An arginine sits near the end of a helix on this target, offering a long, charged side chain that can donate several hydrogen bonds at once. Around it lie acidic residues, a tyrosine and a patch of leucines. The protein is an HTH hxlR-type domain-containing protein from Bacteroidota, and the binder designed against it was a nanobody.

Target sequence: MYTRKIQEDPDCGIYLAMKVLGGKWKCCILDAISRGISRPSEIARYITEASTRVIEMQLAELLFYGMVEKCAEDVYPKRTEYKLTILGETLLPILSKIDQWGMEHAEVIKDRMSELQEDE

Starting nanobody: QVQLVESGGGLVQAGGSLRLSCAVSGRTDILLLMGWFRQAPGKEREFVAGINLDGGKTYVADSAKGRFTISRDNAKNSVYLQMDSLKPEDTALYYCAATRGFLFPGMRRPSDYRYWGQGTQVTVSS

Predicted starting complex, target first:
Amino acid sequence: MYTRKIQEDPDCGIYLAMKVLGGKWKCCILDAISRGISRPSEIARYITEASTRVIEMQLAELLFYGMVEKCAEDVYPKRTEYKLTILGETLLPILSKIDQWGMEHAEVIKDRMSELQEDE
Amino acid sequence: QVQLVESGGGLVQAGGSLRLSCAVSGRTDILLLMGWFRQAPGKEREFVAGINLDGGKTYVADSAKGRFTISRDNAKNSVYLQMDSLKPEDTALYYCAATRGFLFPGMRRPSDYRYWGQGTQVTVSS
Repeated sequence: MYTRKIQEDPDCGIYLAMKVLGGKWKCCILDAISRGISRPSEIARYITEASTRVIEMQLAELLFYGMVEKCAEDVYPKRTEYKLTILGETLLPILSKIDQWGMEHAEVIKDRMSELQEDE
Repeated sequence: QVQLVESGGGLVQAGGSLRLSCAVSGRTDILLLMGWFRQAPGKEREFVAGINLDGGKTYVADSAKGRFTISRDNAKNSVYLQMDSLKPEDTALYYCAATRGFLFPGMRRPSDYRYWGQGTQVTVSS
């Protein structure tokens, strides 16, 4: 079985946004960084369900797309910290609205999720 | 760059009411969540109420549900906590807190908030 590649349209804004935000923990990582939690191990502990290695992998993707940037520390022991870029900061109100929509409709969505589990 | 100043605390009889205010200054355009916490002597800070500034949805701790209401005034950059039917166990130092965070489950812990006020004392006599 091979993964099918959907025809890409670089002028499709939602497709572009999903390329940046796709990933299990990216929204949670952006949330943690926005609160001042900036080191990968601290982010993983704050989320509680993700390993530091997974967080580092998703931080690398966010870094690649320019949503976060590294902050150098010259104090021993040296640890990598991340902060939001100006571009990354523009995502925060957008993600807040997506979260609010999900919470507003949570009962309906959760009921449908339960149906998938019962269709064995 | 964000400053929070609480006011409105004081001494009140059980069954009475108080309204706490939190004046917000500085870079207020970056804030998405605000909340009220309280700390009784010898206890840890606990969540009282919170508000999402993008849409105005509010959240109240079970211990305060039906008695406390959080609201905001965007024109004055202020958040309020209306406290009705006060009990002696509500006696505490009340803190206003704020953060840029946006996910719902992350508003009930002190670690969810970056900015804090100095606190205002509420004392409820029996």

All the structures and binding effects described here were computed, and none was observed in an experiment. Residues are numbered sequentially along each chain, without an antibody numbering scheme.

That arginine was the target's Arg35. In the starting model, the nanobody's CDR3 loop hydrogen-bonded to it through backbone contacts at Leu103, Gly106 and Asp112, while neighboring loop residues reached the target's Asp31, Asp99 and leucine patch. CDR1 and CDR2 added contacts along the target helix bearing Leu92 and Lys97. A script chose the mutations, and each variant was compared with its parent, the best design up to that point.

The first variant, F102M, was predicted to bind worse. The nanobody's Phe102, in CDR3, had nestled among the target's Leu30, Asp31, Leu92, Leu95 and Ser96, with a backbone hydrogen bond to Asp31. With methionine there, the nanobody could not be placed reliably, so there were no new contacts to read. Methionine is hydrophobic too, but a slim, flexible chain may be a poor substitute for a broad, rigid ring.

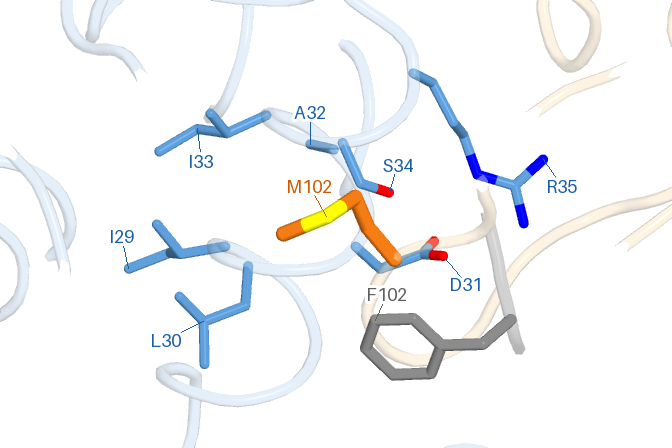
F102M laid onto the parent's pose near the target's Leu30, Asp31, Ser34 and Arg35, with the old side chain in gray, the new one in orange and target residues in blue. These views use one predicted model apiece and draw its polar contacts as dashes; the text goes by what most predictions agree on, which may be fewer bonds.

Combining L32S, F102L and F104M was expected to hurt. In the parent, Leu32 of CDR1 rested against the target's Leu92, and Phe104 of CDR3 lay against the target's Met103 while making a backbone hydrogen bond to Asp99. The variant's position on the target was uncertain. It had given up two aromatic rings and a leucine's greasy surface together, so the blame could not be divided.

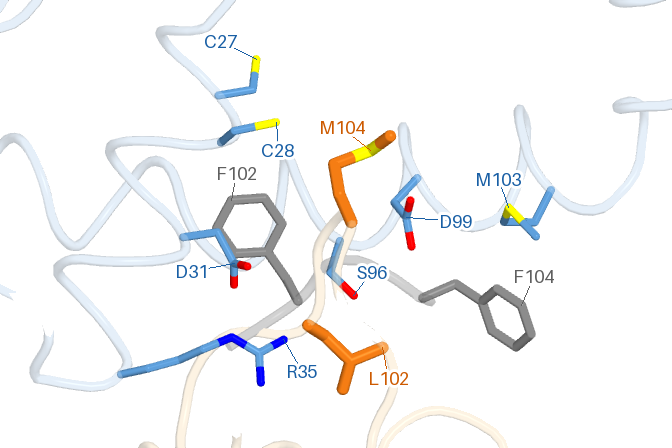
F102L and F104M, with the target's Asp31, Ser96, Asp99 and Met103.

The set L32D, G101V and F102L was also predicted to bind worse, and it produced no dependable model of the complex. The nanobody's Gly101, in CDR3, had only brushed the target's Asp31, Ser34 and Arg35. Valine may have crowded that spot or restricted the backbone, but the charge at position 32 and the missing ring at 102 were equally plausible causes.

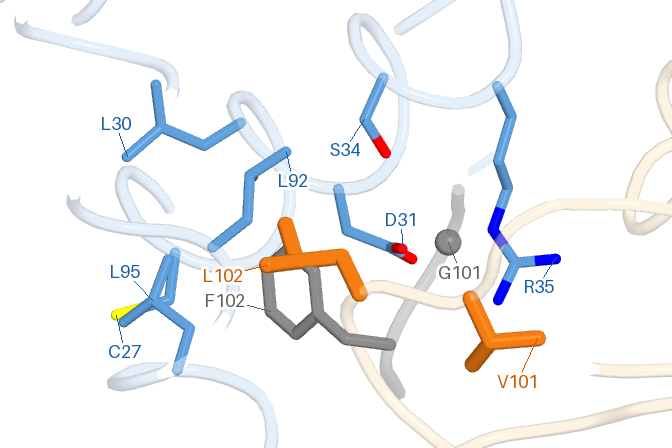
F102L and G101V beside the target's Asp31, Ser34, Arg35 and Leu92.

Together, the CDR3 mutations R100Q, F104Y and G106R were predicted to stabilize the complex. The nanobody's Arg100 had touched the target's Ser34 and formed a salt bridge with Glu89. Glutamine stayed against Ser34 and reached Leu92, while Arg27 of CDR1 took over the bridge to Glu89. Tyrosine at 104 kept the phenylalanine's contacts.

The nanobody's new Arg106 preserved the backbone hydrogen bond to the target's Arg35 and also lay against Tyr46, an aromatic partner well suited to arginine's flat, charged tip. Elsewhere, the nanobody's Phe102 lost touch with the target's Leu30. No single mutation could be credited, and all three were carried forward in the new parent.

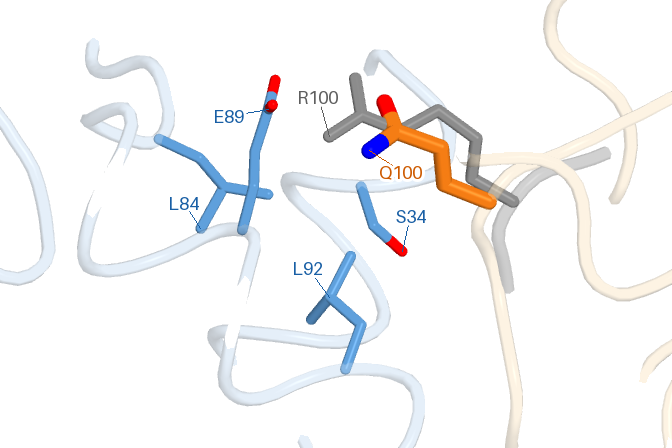
R100Q, with the target's Ser34, Leu84, Glu89 and Leu92.

A variant carrying L103F, R106P and S111G, all in CDR3, was predicted to bind far worse. The nanobody's Leu103 had fitted against the target's Cys28, Asp31 and Asp99, with backbone hydrogen bonds to Asp31 and Arg35, whereas Ser111 only skimmed Ile37 and Tyr46. No clear binding arrangement emerged. Phenylalanine may have been too bulky, proline may have bent the loop away from Arg35, or glycine may have loosened it.

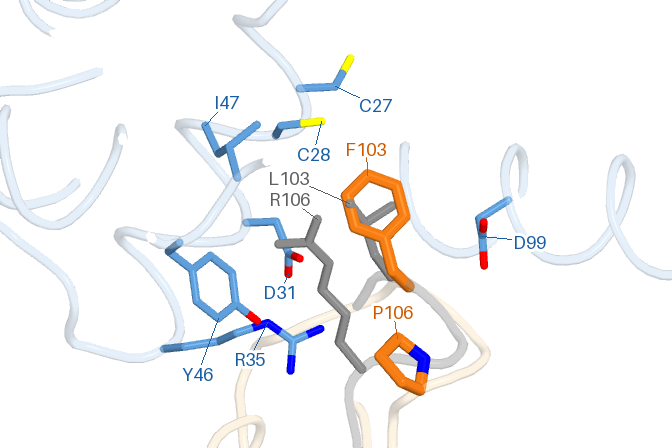
L103F and R106P near the target's Cys28, Asp31, Arg35, Tyr46 and Asp99.

D54H, R106D and R109F were expected to hurt badly as a group. The nanobody's Asp54, in CDR2, had formed a salt bridge with the target's Lys97 and a hydrogen bond with the target's Gln100, while Arg109 of CDR3 had grazed Tyr46. The variant could not be positioned with confidence. Histidine lacks the negative charge that suits a lysine, and aspartate at 106 is short and oppositely charged to the arginine it replaced, though neither effect was isolated.

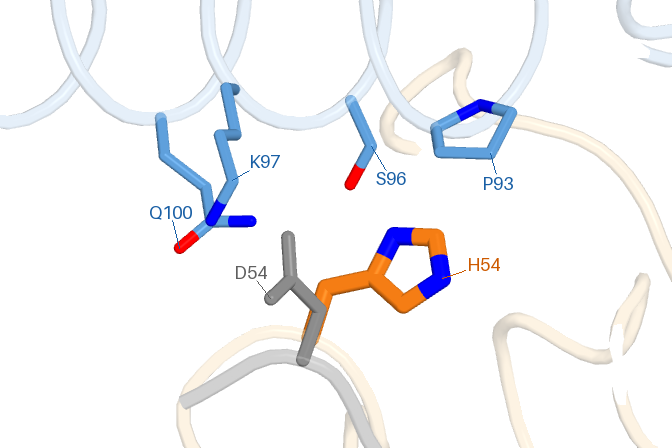
D54H laid onto the parent's pose, with the target's Pro93, Ser96, Lys97 and Gln100.

On its own, F102I was predicted to destabilize the complex. The parent's ring had contacted the target's Asp31, Leu92, Leu95 and Ser96, and isoleucine left the binding arrangement unresolved. Taken with the methionine result, this suggested that the pocket rewarded the size and flat shape of phenylalanine as well as its hydrophobicity.

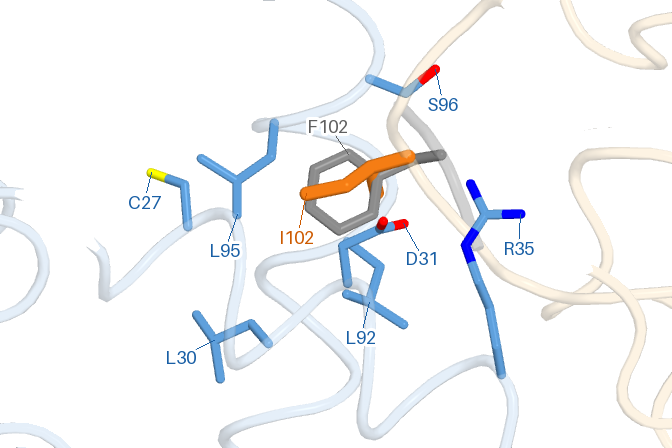
F102I among the target's Leu30, Asp31, Leu92, Leu95 and Ser96.

Y113Q was predicted to bind much worse. The nanobody's Tyr113, late in CDR3, had made no steady contact with the target, so contacts did not explain why the variant lacked a reliable placement. One possibility was that the ring braced the loop against the body of the nanobody.

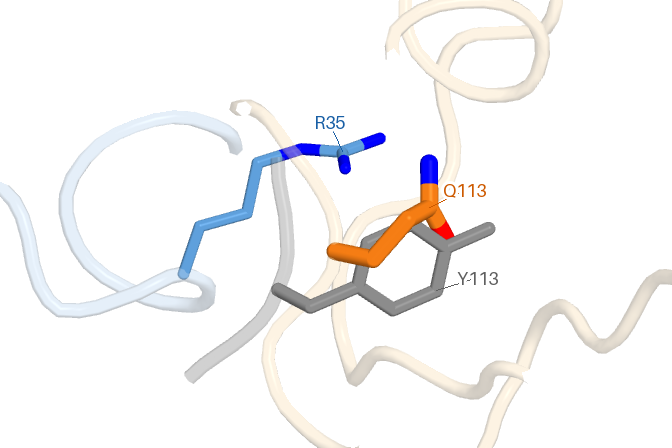
Y113Q, with the target's Arg35.

A large destabilization was predicted for T99K. The nanobody's Thr99, at the start of CDR3, had been only lightly in touch with the target's Ser34 and Arg35, and the lysine variant settled into no convincing complex. A long, positive side chain may have been hard to accommodate at the base of the loop, so close to the positive Arg35.

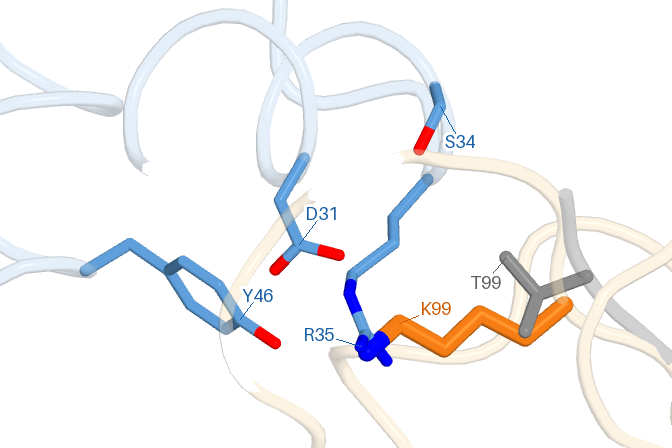
T99K laid onto the parent's pose beside the target's Asp31, Ser34, Arg35 and Tyr46.

The single mutation L32K was expected to hurt a great deal. In this parent, the nanobody's Leu32 leaned on the target's Leu92 and Pro93, whereas the lysine variant had no trustworthy docked structure. Those nonpolar side chains offer nothing to pair with a charge, which may have made lysine costly there.

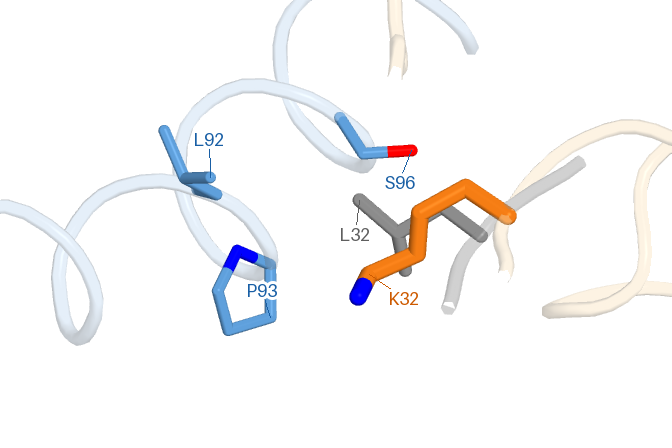
L32K, with the target's Leu92, Pro93 and Ser96.

With D54E, Y104R and R106K, the nanobody was predicted to bind far worse, and its placement was again uncertain. Two of the mutations preserved charge, but glutamate reaches farther than the aspartate that had met the target's Lys97, and lysine lacks the flat tip of the arginine that had met Tyr46. The third put a charge where a ring had rested on the target's Met103. Any of them could have been responsible.

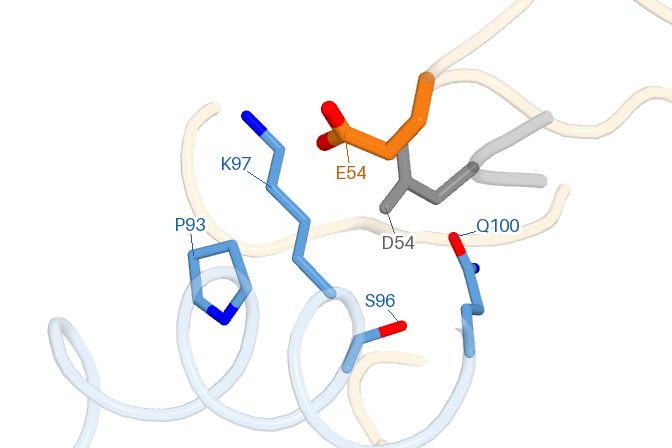
D54E near the target's Pro93, Ser96, Lys97 and Gln100.

L32M was predicted to leave binding about the same, and the parent was retained. Where leucine had pressed against the target's Leu92 and Pro93, methionine only skimmed Pro93 and Ser96. Set beside the lysine result, this suggested that staying nonpolar mattered more at position 32 than an exact fit.

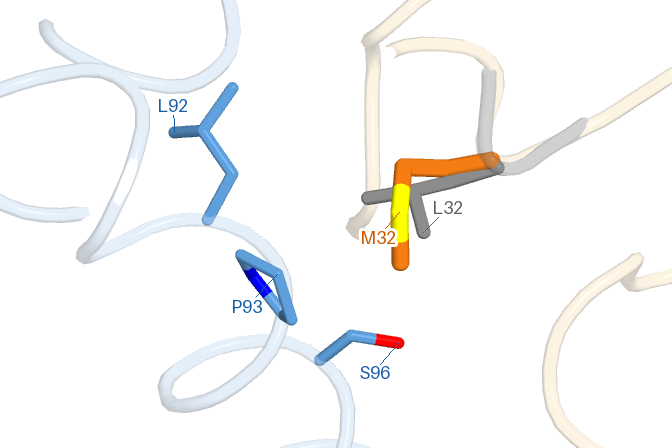
L32M beside the target's Leu92, Pro93 and Ser96.

The combination of L32K, D54M and R109Y was predicted to destabilize the complex severely, and it gave no credible binding arrangement. L32K had already been expected to hurt greatly by itself. Methionine at 54 could not form a salt bridge with the target's Lys97, but its cost, like any effect of tyrosine at 109, could not be separated out.

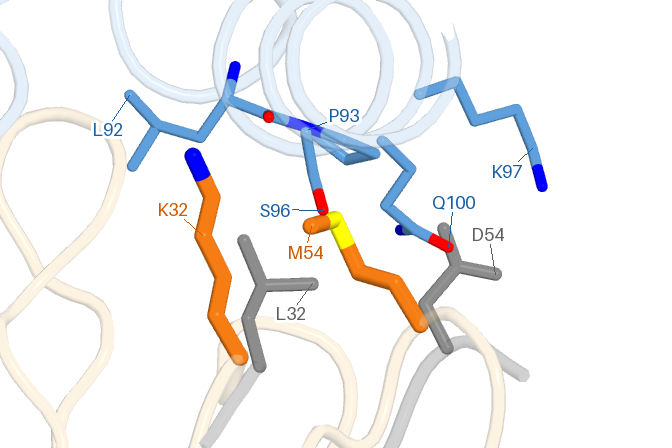
D54M and L32K laid onto the parent's pose, with the target's Leu92, Pro93, Lys97 and Gln100.

M34A was predicted to bind better, and it became the parent. Neither methionine nor alanine at this CDR1 position made steady contact with the target, so the contacts offered no explanation. The position usually points into a nanobody's core, and a smaller side chain may have let the loops settle differently.

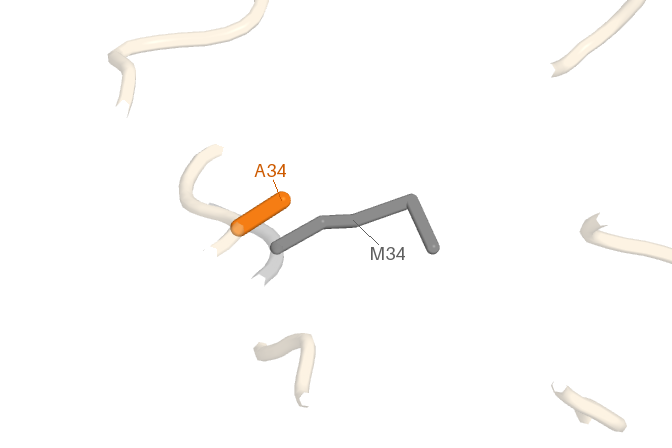
M34A, with no target residue close enough to be drawn.

Next, Y104F, which restored the starting residue, was expected to help. The nanobody's Phe104 kept the backbone hydrogen bond to the target's Asp99 but lost tyrosine's contact with Met103. Instead, the nanobody's Pro105 met the target's Met103, and Phe102 regained its contact with Leu30. Removing the hydroxyl may have let the loop seat better. The mutation was kept, and it hinted that the earlier triple's gain had come from R100Q, G106R or both.

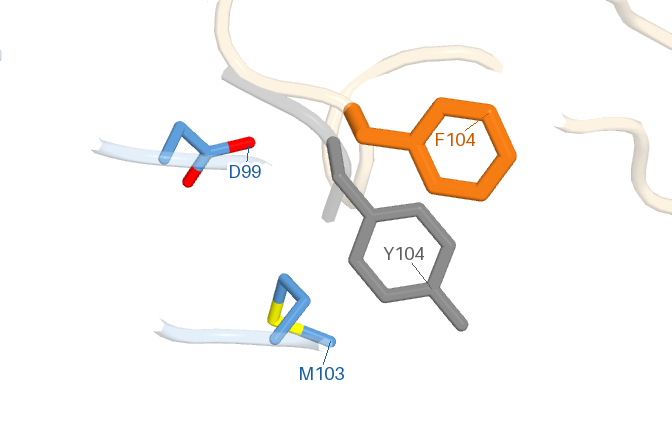
Y104F, with the target's Asp99 and Met103.

D54T, G55Q and F102I together were predicted to bind far worse. In the parent, Asp54 still paired with the target's Lys97, and its CDR2 neighbor Gly55 just grazed the target's Gln100. The variant could not be placed with any certainty. It repeated an isoleucine already predicted to be unfavorable, while also removing a charge and a flexible glycine, so the individual costs remained unknown.

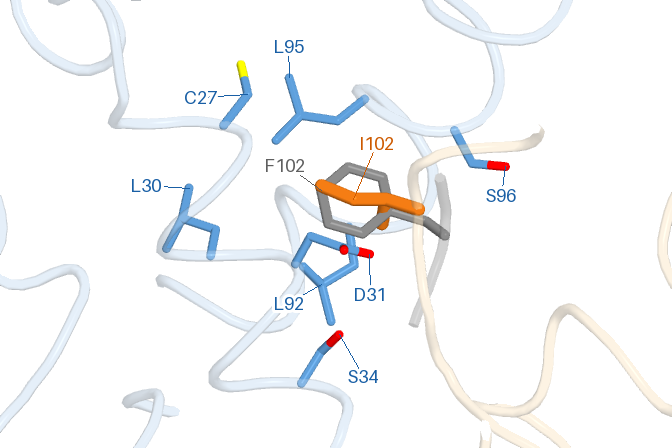
F102I, with the target's Cys27, Leu30, Asp31, Leu92 and Leu95.

For N52R, G55D and F102L, the prediction was a strong destabilization. Here the new contacts could be read. Arginine at 52, in CDR2, kept asparagine's hydrogen bond to the target's Ser96 and touched the target's Gln100, to which the new Asp55 also hydrogen-bonded. Leucine at 102 retained the ring's contacts except that with Leu30.

However, the nanobody's Leu32 came away from the target's Leu92 and Pro93, and its Asp54 lost the salt bridge to Lys97. The new polar contacts apparently did not make up for these losses, although no one mutation could be singled out.

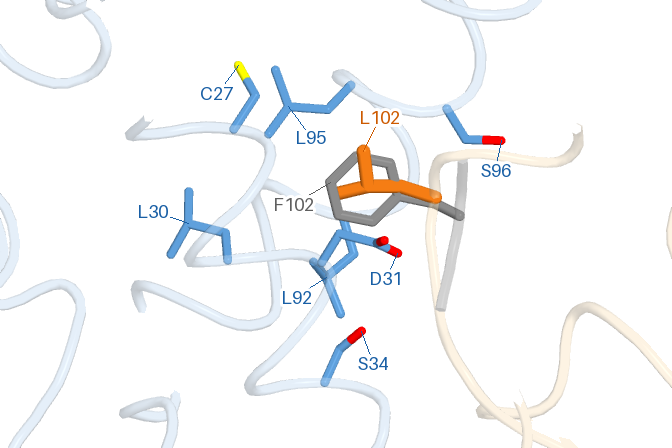
F102L among the target's Leu30, Asp31, Leu92, Leu95 and Ser96.

P105R was predicted to stabilize the complex, and it was carried forward. The nanobody's Pro105, in CDR3, had touched the target's Met103, while arginine made no steady contact at all. Direct contacts therefore did not account for the gain. Releasing proline's constraint on the backbone might have eased the loop's fit.

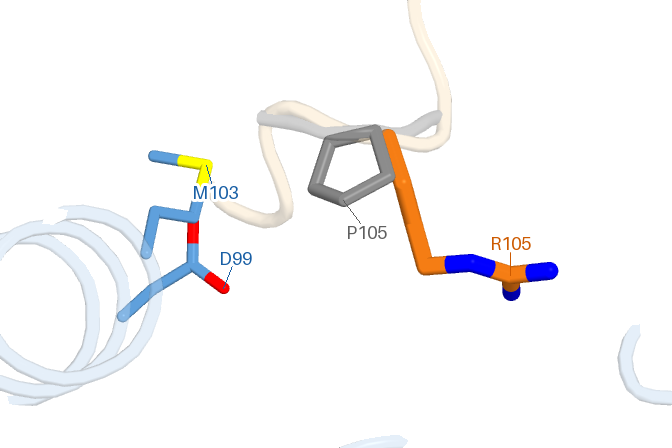
P105R near the target's Asp99 and Met103.

That variant was the best design overall. It differed from the start by M34A, R100Q, P105R and G106R, and it was predicted to bind far better, with a confidently modelled interface.

Final nanobody: QVQLVESGGGLVQAGGSLRLSCAVSGRTDILLLAGWFRQAPGKEREFVAGINLDGGKTYVADSAKGRFTISRDNAKNSVYLQMDSLKPEDTALYYCAATQGFLFRRMRRPSDYRYWGQGTQVTVSS

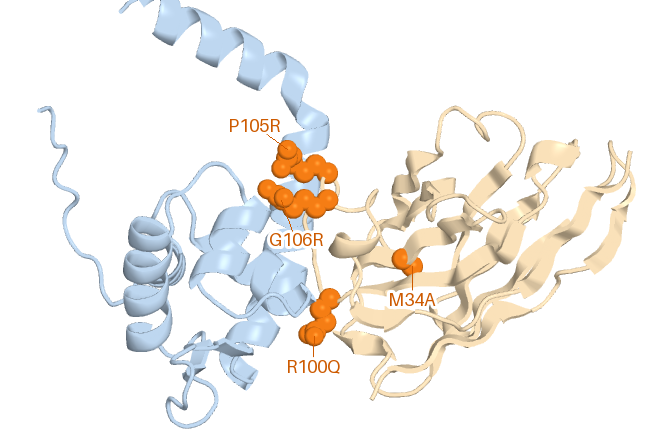
The whole final complex, with the target in pale blue, the nanobody in pale orange and the side chains that differ from the start as orange spheres.

For this target, the predictions favored a CDR3 built around a hydrophobic Phe102, Leu103 and Phe104. The clearest preference was for phenylalanine at 102, among the target's Cys27, Leu30, Leu92 and Leu95, where every aliphatic replacement came with worse predicted binding. Leucine at 103 fitted against the target's Cys28, and phenylalanine was preferred to tyrosine at 104, beside the target's Met103. Backbone hydrogen bonds tied this stretch to the target's Asp31, Arg35 and Asp99. The nanobody's Arg106 and Asp112 each engaged both Arg35 and Tyr46, and its Gln100 and Gly101 met Ser34.

Around that center, the best model had a nonpolar residue at 32 against the target's Leu92 and Pro93, Arg27 paired with Glu89, Asn52 bonded to Ser96, and Asp54 paired with Lys97. The support for Asp54 and Arg106 was less direct, since they were only ever changed alongside other positions. The predictions argued against lysine at 32 or 99 and against trading Tyr113 for glutamine. They also favored alanine at 34 and arginine at 105, neither in steady contact with the target, suggesting that the residues shaping the loops deserved as much attention as those at the interface.